Mutations in a minibinder against a bacterial GIY-YIG nuclease family protein

The binder covers a surface of this GIY-YIG nuclease family protein made up of a helical stretch, neighbouring strands and a glycine-rich loop.

Target sequence: MEVRYELETGWPVNSTLQQRISAYIRSDRAKKFKVGITNNPERRASSYDTQCAIQRATKYDEMIVVYQTQSKRNLDQMERFLIEYYDGNSDNINNGGGGPKGDPPYFLYVVRRRLCR

Starting binder sequence: QLPKSPEELTEEELVEVAKEGARKKYKDLLAEGIVDENGNKLPSATSYEAIEDYNDLLNLKKFLKQKGGMSDAEILALMHQ

In silico complex, binder last:
Amino acid sequence: MEVRYELETGWPVNSTLQQRISAYIRSDRAKKFKVGITNNPERRASSYDTQCAIQRATKYDEMIVVYQTQSKRNLDQMERFLIEYYDGNSDNINNGGGGPKGDPPYFLYVVRRRLCR
Amino acid sequence: QLPKSPEELTEEELVEVAKEGARKKYKDLLAEGIVDENGNKLPSATSYEAIEDYNDLLNLKKFLKQKGGMSDAEILALMHQ
Repeated sequence: MEVRYELETGWPVNSTLQQRISAYIRSDRAKKFKVGITNNPERRASSYDTQCAIQRATKYDEMIVVYQTQSKRNLDQMERFLIEYYDGNSDNINNGGGGPKGDPPYFLYVVRRRLCR
Repeated sequence: QLPKSPEELTEEELVEVAKEGARKKYKDLLAEGIVDENGNKLPSATSYEAIEDYNDLLNLKKFLKQKGGMSDAEILALMHQ
């Protein structure tokens, strides 16, 4: 899938990230989407591609990386807010956060299936 | 040229994609402390993302068994390459 870096600058509040993500996942722009965090966007995107391939489906075709931070705690809080905000509309099943992660920096992303490819 | 879409891959091409995917996923999960050397999930790996990554590995192994005709021992050896 395509990986785009559209990083929000400064110290965004949760609603700024939510408004940014909502613009990418509008019903006239995307069929499906999922929000996540990773320390390696390209590796995460490759993992999505492999899963889609064995299912014979293009589930997501673009990853948009929207925020970068050294703070795992801050990013976990942002992810939880966004998953709760999009509950019932995103492909996210459970709350995010917690558990082992790799080294910083950490990235917040959205993966989407675009309309009219 | 561009990569084929998932719907256009032959079964043999998909098996090769799954082999490479399993090898890479195992090495990543081992390095991140999500699995042990046998590919079993560690008790400390409780986050949603860690569980999703572990399930992705299981899906790859299942595919290799069902479509690739590989035994558990062959898959483990592949992951160690």

The 81-residue binder meets the target mainly through its first two helices. All structures and changes in binding described here are computed, not measured. Each mutant is built on, and compared with, the current lead, initially the starting design.

Following L9->S, the complex shows essentially unchanged predicted binding. This binder loop residue hydrogen-bonds to target R56 through its backbone, which serine does as well as leucine. The mutation is not retained.

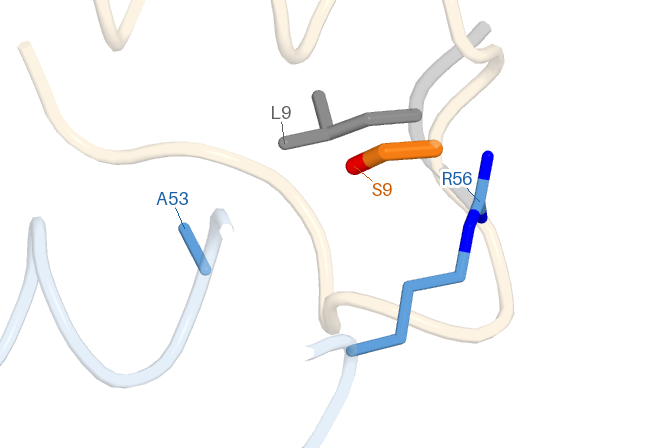
L9->S near target A53 and R56, with the old side chain gray, the new one orange and target residues blue, as in all close-ups. The close-ups each come from a single predicted structure, whose polar contacts are dashed; the description keeps to bonds found in a majority of the models.

V17->G + A18->S yields a binder predicted to grip far less firmly, with no reliable pose. The original residues, in the first helix, only graze target T50, A53 and I54, so lost contacts explain little. Glycine and serine may instead destabilize the helix.

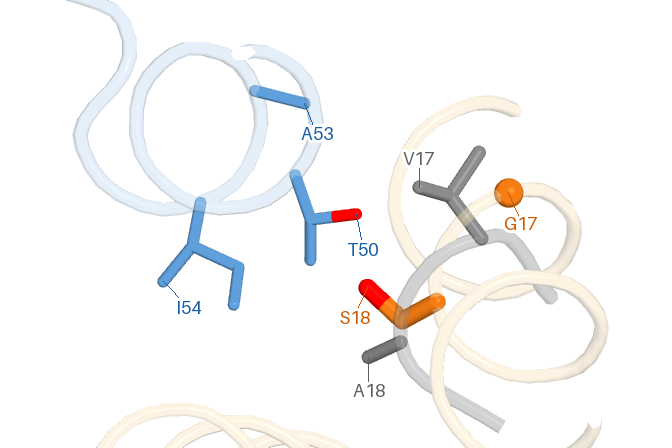
V17->G + A18->S near target T50, A53 and I54.

Once S47->Y + N59->M is in the sequence, expected affinity is lower. Binder S47, just before the second helix, hydrogen-bonds to the backbone of target G98, whereas tyrosine only rests against G98 and K101. Within that helix, methionine trades a hydrogen bond to target Q51 for packing on Q51 and I54. Either lost bond could account for the decline.

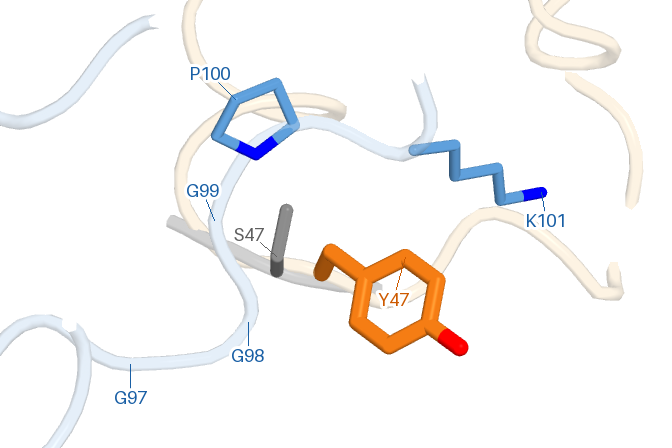
S47->Y beside target residues G97 to K101.

Following E32->D + Y48->R, modelled binding improves. Aspartate keeps the first helix's salt bridge to target R43. In the second helix, arginine preserves the tyrosine's contacts with target N94 and G96 and adds a salt bridge to E79. That new pair plausibly outweighs the nearby positive charge of target K34, although neither mutation is tested alone. Both enter the current lead.

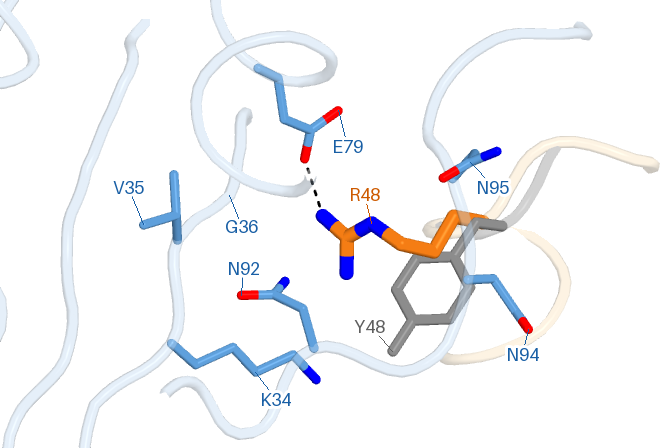
Y48->R among target K34, E79, N94 and their neighbours.

D32->Y + D53->K gives a binder expected to hold the target much more weakly, and no dependable pose emerges. Binder D32 and D53 pair with target R43 and R44, respectively. The mutant removes both acids and introduces a lysine that the arginines would probably repel.

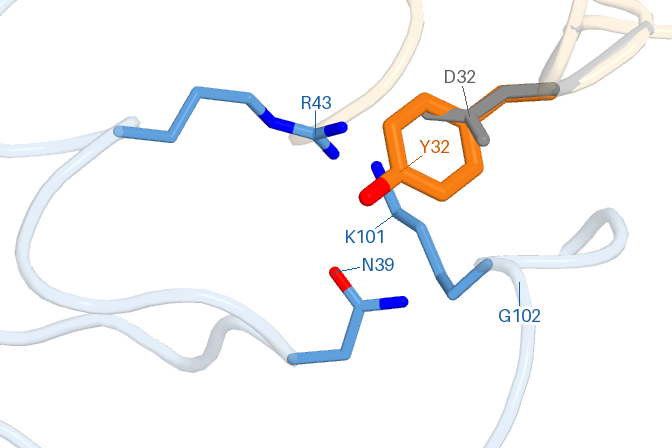
D32->Y, laid onto the earlier design's pose, near target N39, R43, K101 and G102.

With S47->D + D56->N in place, predicted affinity falls. Binder residue 47 still touches target G98, and residue 56, in the second helix, keeps its packing and backbone hydrogen bond with target Q51. The contacts do not explain the loss.

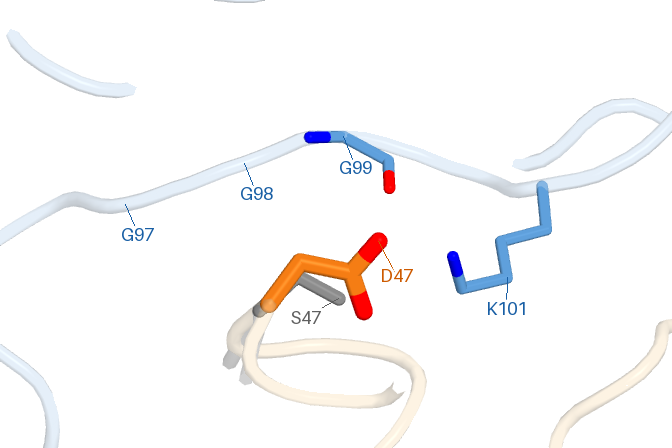
S47->D beside target G97, G98, G99 and K101.

After D32->P + N59->F, computed binding is severely impaired, and the binder cannot be placed with confidence. The old side chains supply a salt bridge to target R43 and a hydrogen bond to Q51, which neither replacement can make. Proline may also distort the first helix.

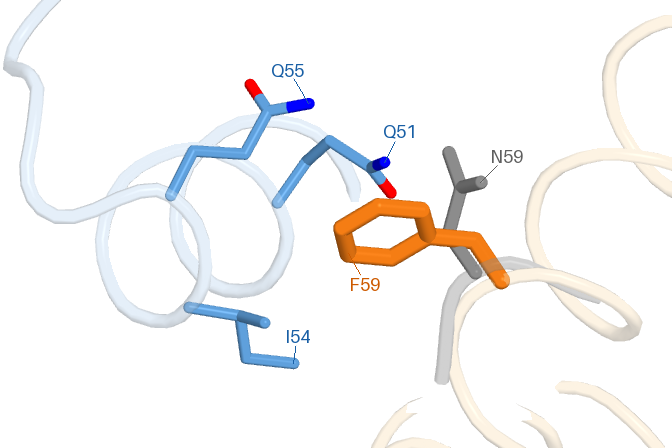
N59->F near target Q51, I54 and Q55.

E49->D yields a binder with a weaker predicted grip. In the current lead, this glutamate near the start of the second helix lies against target K101, while the shorter aspartate forms a salt bridge with R44 instead. The apparent gain of a charge pair leaves the decline unexplained.

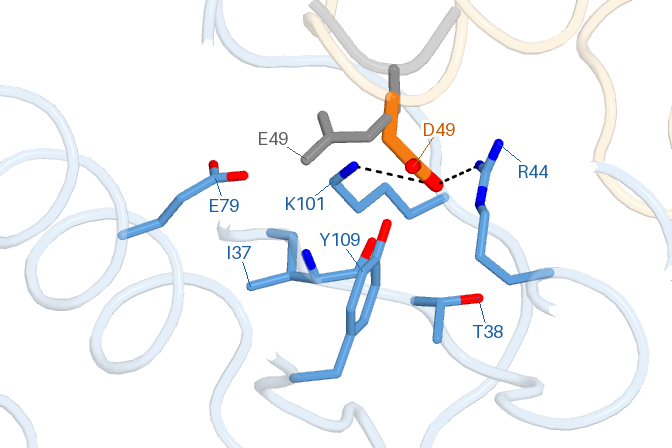
E49->D among target I37, R44, E79 and K101.

Once K24->L + D53->E is introduced, expected affinity is much lower. Binder K24, in the first helix, has no stable contact, whereas leucine touches target R43 and S46. The longer acid at 53 pairs with target K34 instead of R44. The pose shifts, and binder D32 and R48 lose their salt bridges to target R43 and E79, which probably costs more than the new contacts return.

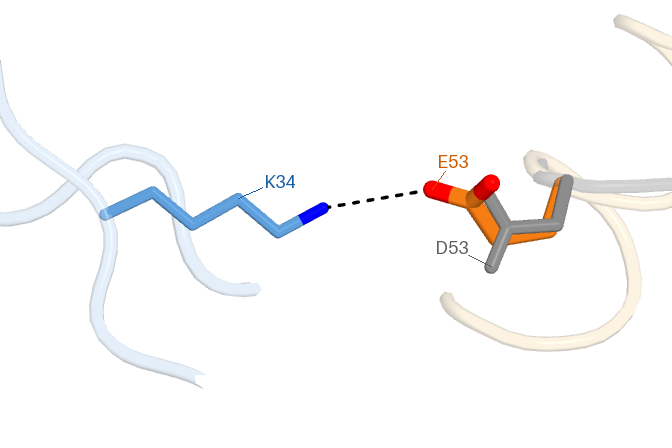
D53->E near target K34, with the old binder laid onto the new pose.

Following E49->N + E52->D, the complex shows impaired binding in the model. Asparagine leaves target K101 and only brushes I37 and R44. At 52, also in the second helix, aspartate seems too short to keep the glutamate's salt bridge to target K34 and finds no steady partner.

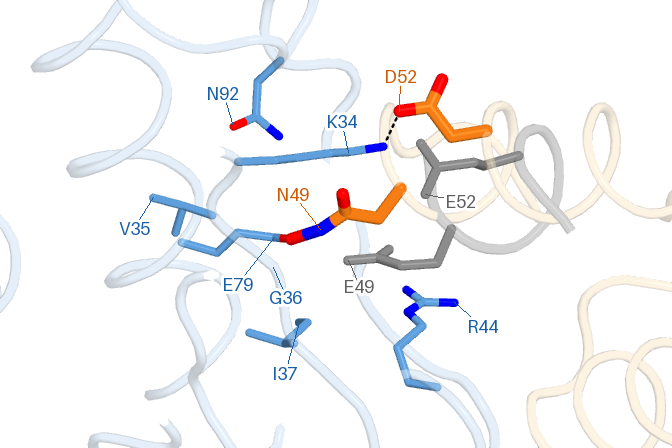
E49->N + E52->D near target K34, I37, R44 and E79.

E52->Q produces a binder predicted to grip more firmly. Glutamine gives up the salt bridge with target K34 but hydrogen-bonds to both K34 and target Y48, also packing against the latter. Binder T46 gains a backbone hydrogen bond to target G97, and binder R48 reaches target I83. An amide of the same length, able to donate as well as accept hydrogen bonds, appears to suit this site better. The mutation joins the current lead.

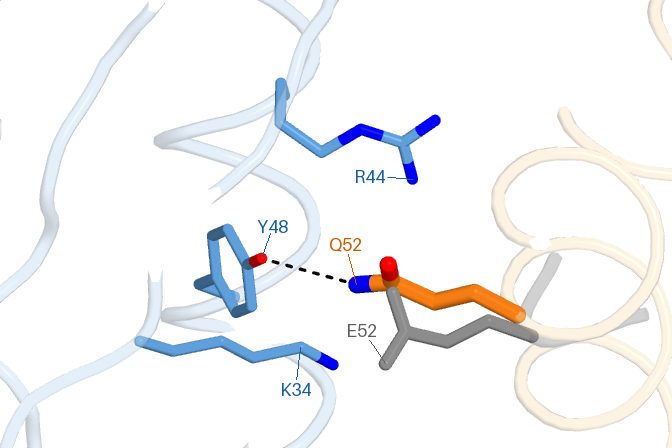
E52->Q with target K34, R44 and Y48.

With Q1->N + E49->D in the sequence, computed affinity rises. The binder's first residue goes from grazing target S46 to having no steady contact. Aspartate 49 keeps its packing on target I37 and K101 but switches its salt bridge from R44 to K72, despite the nearby acid D76. Binder D32 and D53 also gain contacts with target K101. Since E49->D alone was unfavorable earlier, the benefit may depend on binder Q52 or N1. Both mutations are carried forward.

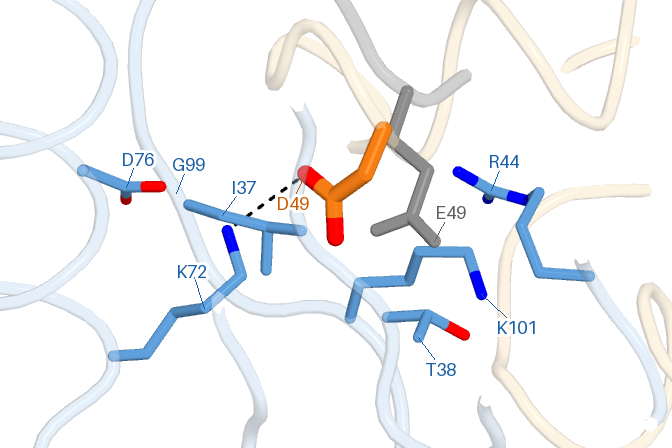
E49->D among target I37, R44, K72, D76 and K101.

Following K25->M + L60->N, predicted binding improves. In the first helix, methionine gives up the lysine's hydrogen bond to target S47 and lies against R43, removing a positive charge from a basic neighbourhood. In the second, asparagine exchanges packing on target I54 for a hydrogen bond to Q51. Binder D32 also gains a hydrogen bond to target N39. Either mutation may be responsible, and the current lead takes both.

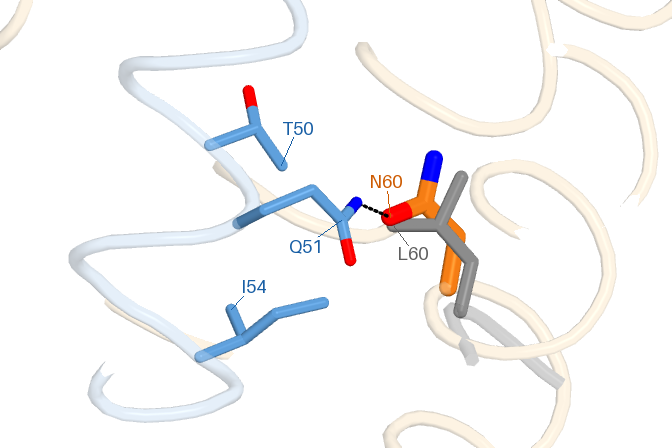
L60->N near target T50, Q51 and I54.

Q52->N + F63->Q yields a binder modelled to grip far less firmly, and in a different pose. Binder Q52 by now hydrogen-bonds to target R44 and Y48, whereas the shorter asparagine merely grazes I93. Glutamine 63, farther along the second helix, still touches target I54, but probably offers it a poorer hydrophobic partner than phenylalanine.

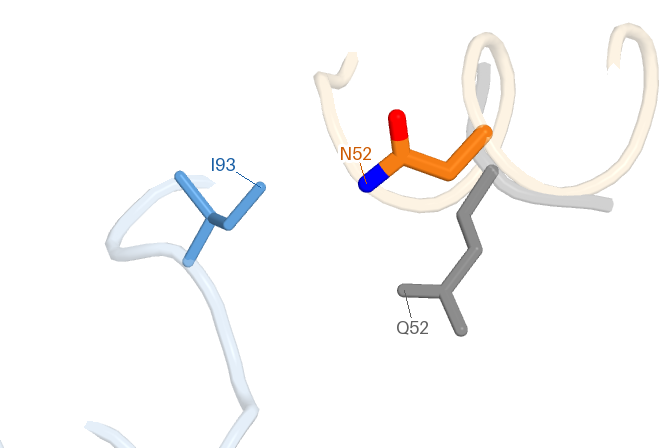
Q52->N near target I93, with the old binder laid onto the new pose.

Once D32->G + D49->N is present, expected affinity drops sharply. Glycine loses all of binder D32's contacts with target N39, K101 and G102. Asparagine 49 hydrogen-bonds to target R44 and touches P100, but lacks the salt bridge to K72. Removing two acids that face lysines is a likely cause.

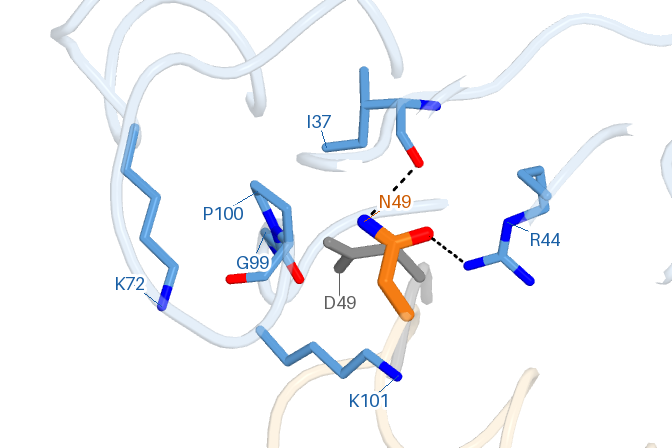
D49->N among target I37, R44, K72, P100 and K101.

After V17->L + D56->Q, the complex shows greatly impaired predicted binding. Leucine still contacts target T50, and glutamine keeps the hydrogen bond to target S47 while its packing moves there from Q51. Binder D32 loses its bond to target N39 and its packing on K101. The larger side chains may disturb the fit, though these modest changes hardly explain so large a loss.

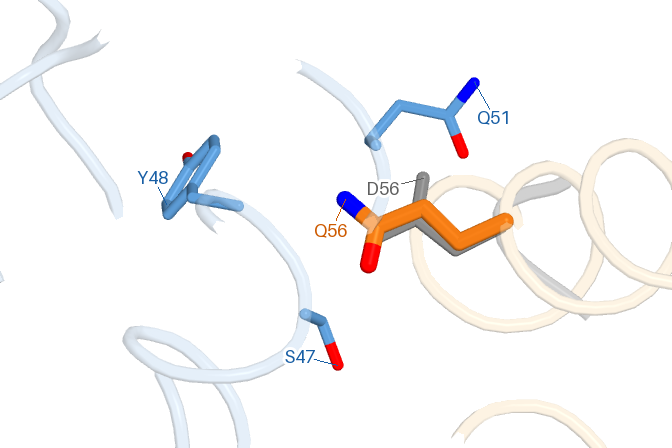
D56->Q near target S47, Y48 and Q51.

D49->Y + D53->G gives a binder with a far weaker computed grip and no trustworthy pose. Binder D49 pairs with target K72, and D53 with R43, R44 and K101. Neither replacement can form these salt bridges, and glycine may also loosen the second helix.

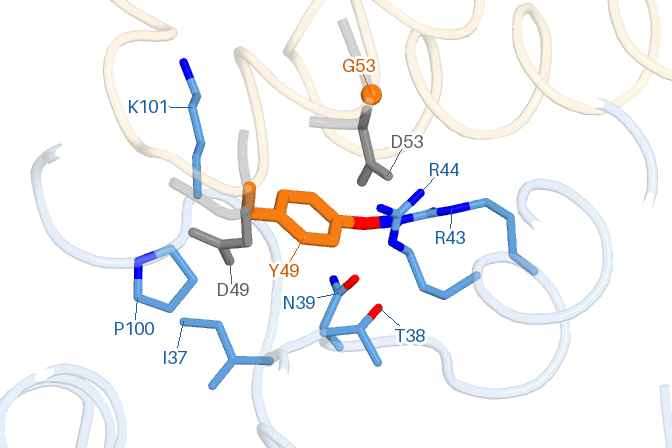
D49->Y + D53->G near target I37, R43, R44 and K101.

With Q52->F in the sequence, predicted affinity is much lower. Phenylalanine packs against target R44 and Y48 but cannot reproduce the glutamine's hydrogen bonds to them. Binder R48 and D49 also lose hydrogen bonds to target G96 and R44, respectively. Nonpolar bulk appears to be a poor substitute for polar contacts here.

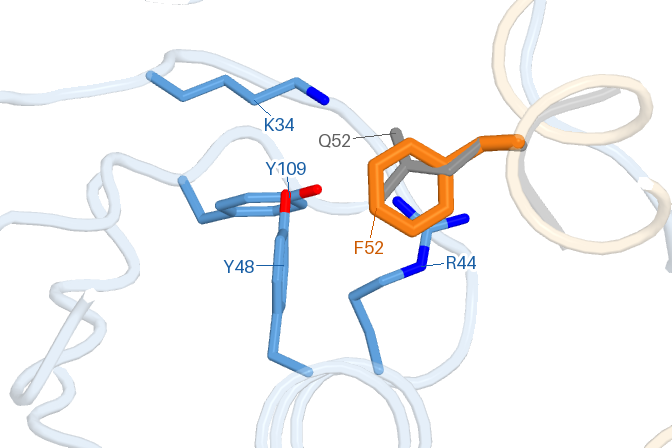
Q52->F among target K34, R44, Y48 and Y109.

The best design overall carries Q1->N + K25->M + E32->D + Y48->R + E49->D + E52->Q + L60->N. It is predicted to bind far better than the starting design, and its interface is modelled with confidence.

Final binder sequence: NLPKSPEELTEEELVEVAKEGARKMYKDLLADGIVDENGNKLPSATSRDAIQDYNDLLNNKKFLKQKGGMSDAEILALMHQ

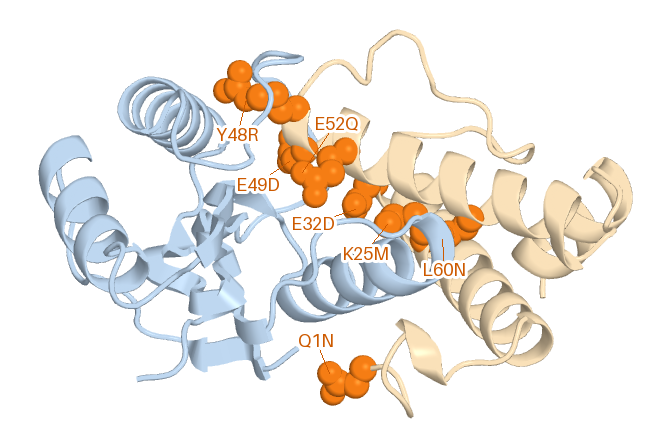
The whole final complex, with the target pale blue, the binder pale orange and side chains that differ from the start as orange spheres.

The predictions favor a binder that answers the target's basic residues with acids. Binder D28 pairs with target R43, D32 with K101, D49 with K72, and D53 with R43, R44 and K101, although the preference for aspartate at 49 depends on context. Binder R48 supplies the opposite charge to target E79, while it and the small S47 lie along the glycine-rich loop. Position 52 has the clearest individual preference, for a glutamine that hydrogen-bonds to target R44 and Y48. Farther along, short polar side chains at binder 56, 59 and 60 suit target S47 and Q51. Binder L14, V17, M25 and F63 provide nonpolar contact with target A53, T50, R43 and I54, respectively.

The predictions disfavor an aromatic ring at binder position 52. With less certainty, because the mutations come in pairs, they also disfavor shortening that side chain, removing the acids at 32, 49 or 53, lengthening residues 53 or 56, and placing glycine or proline in the interface helices.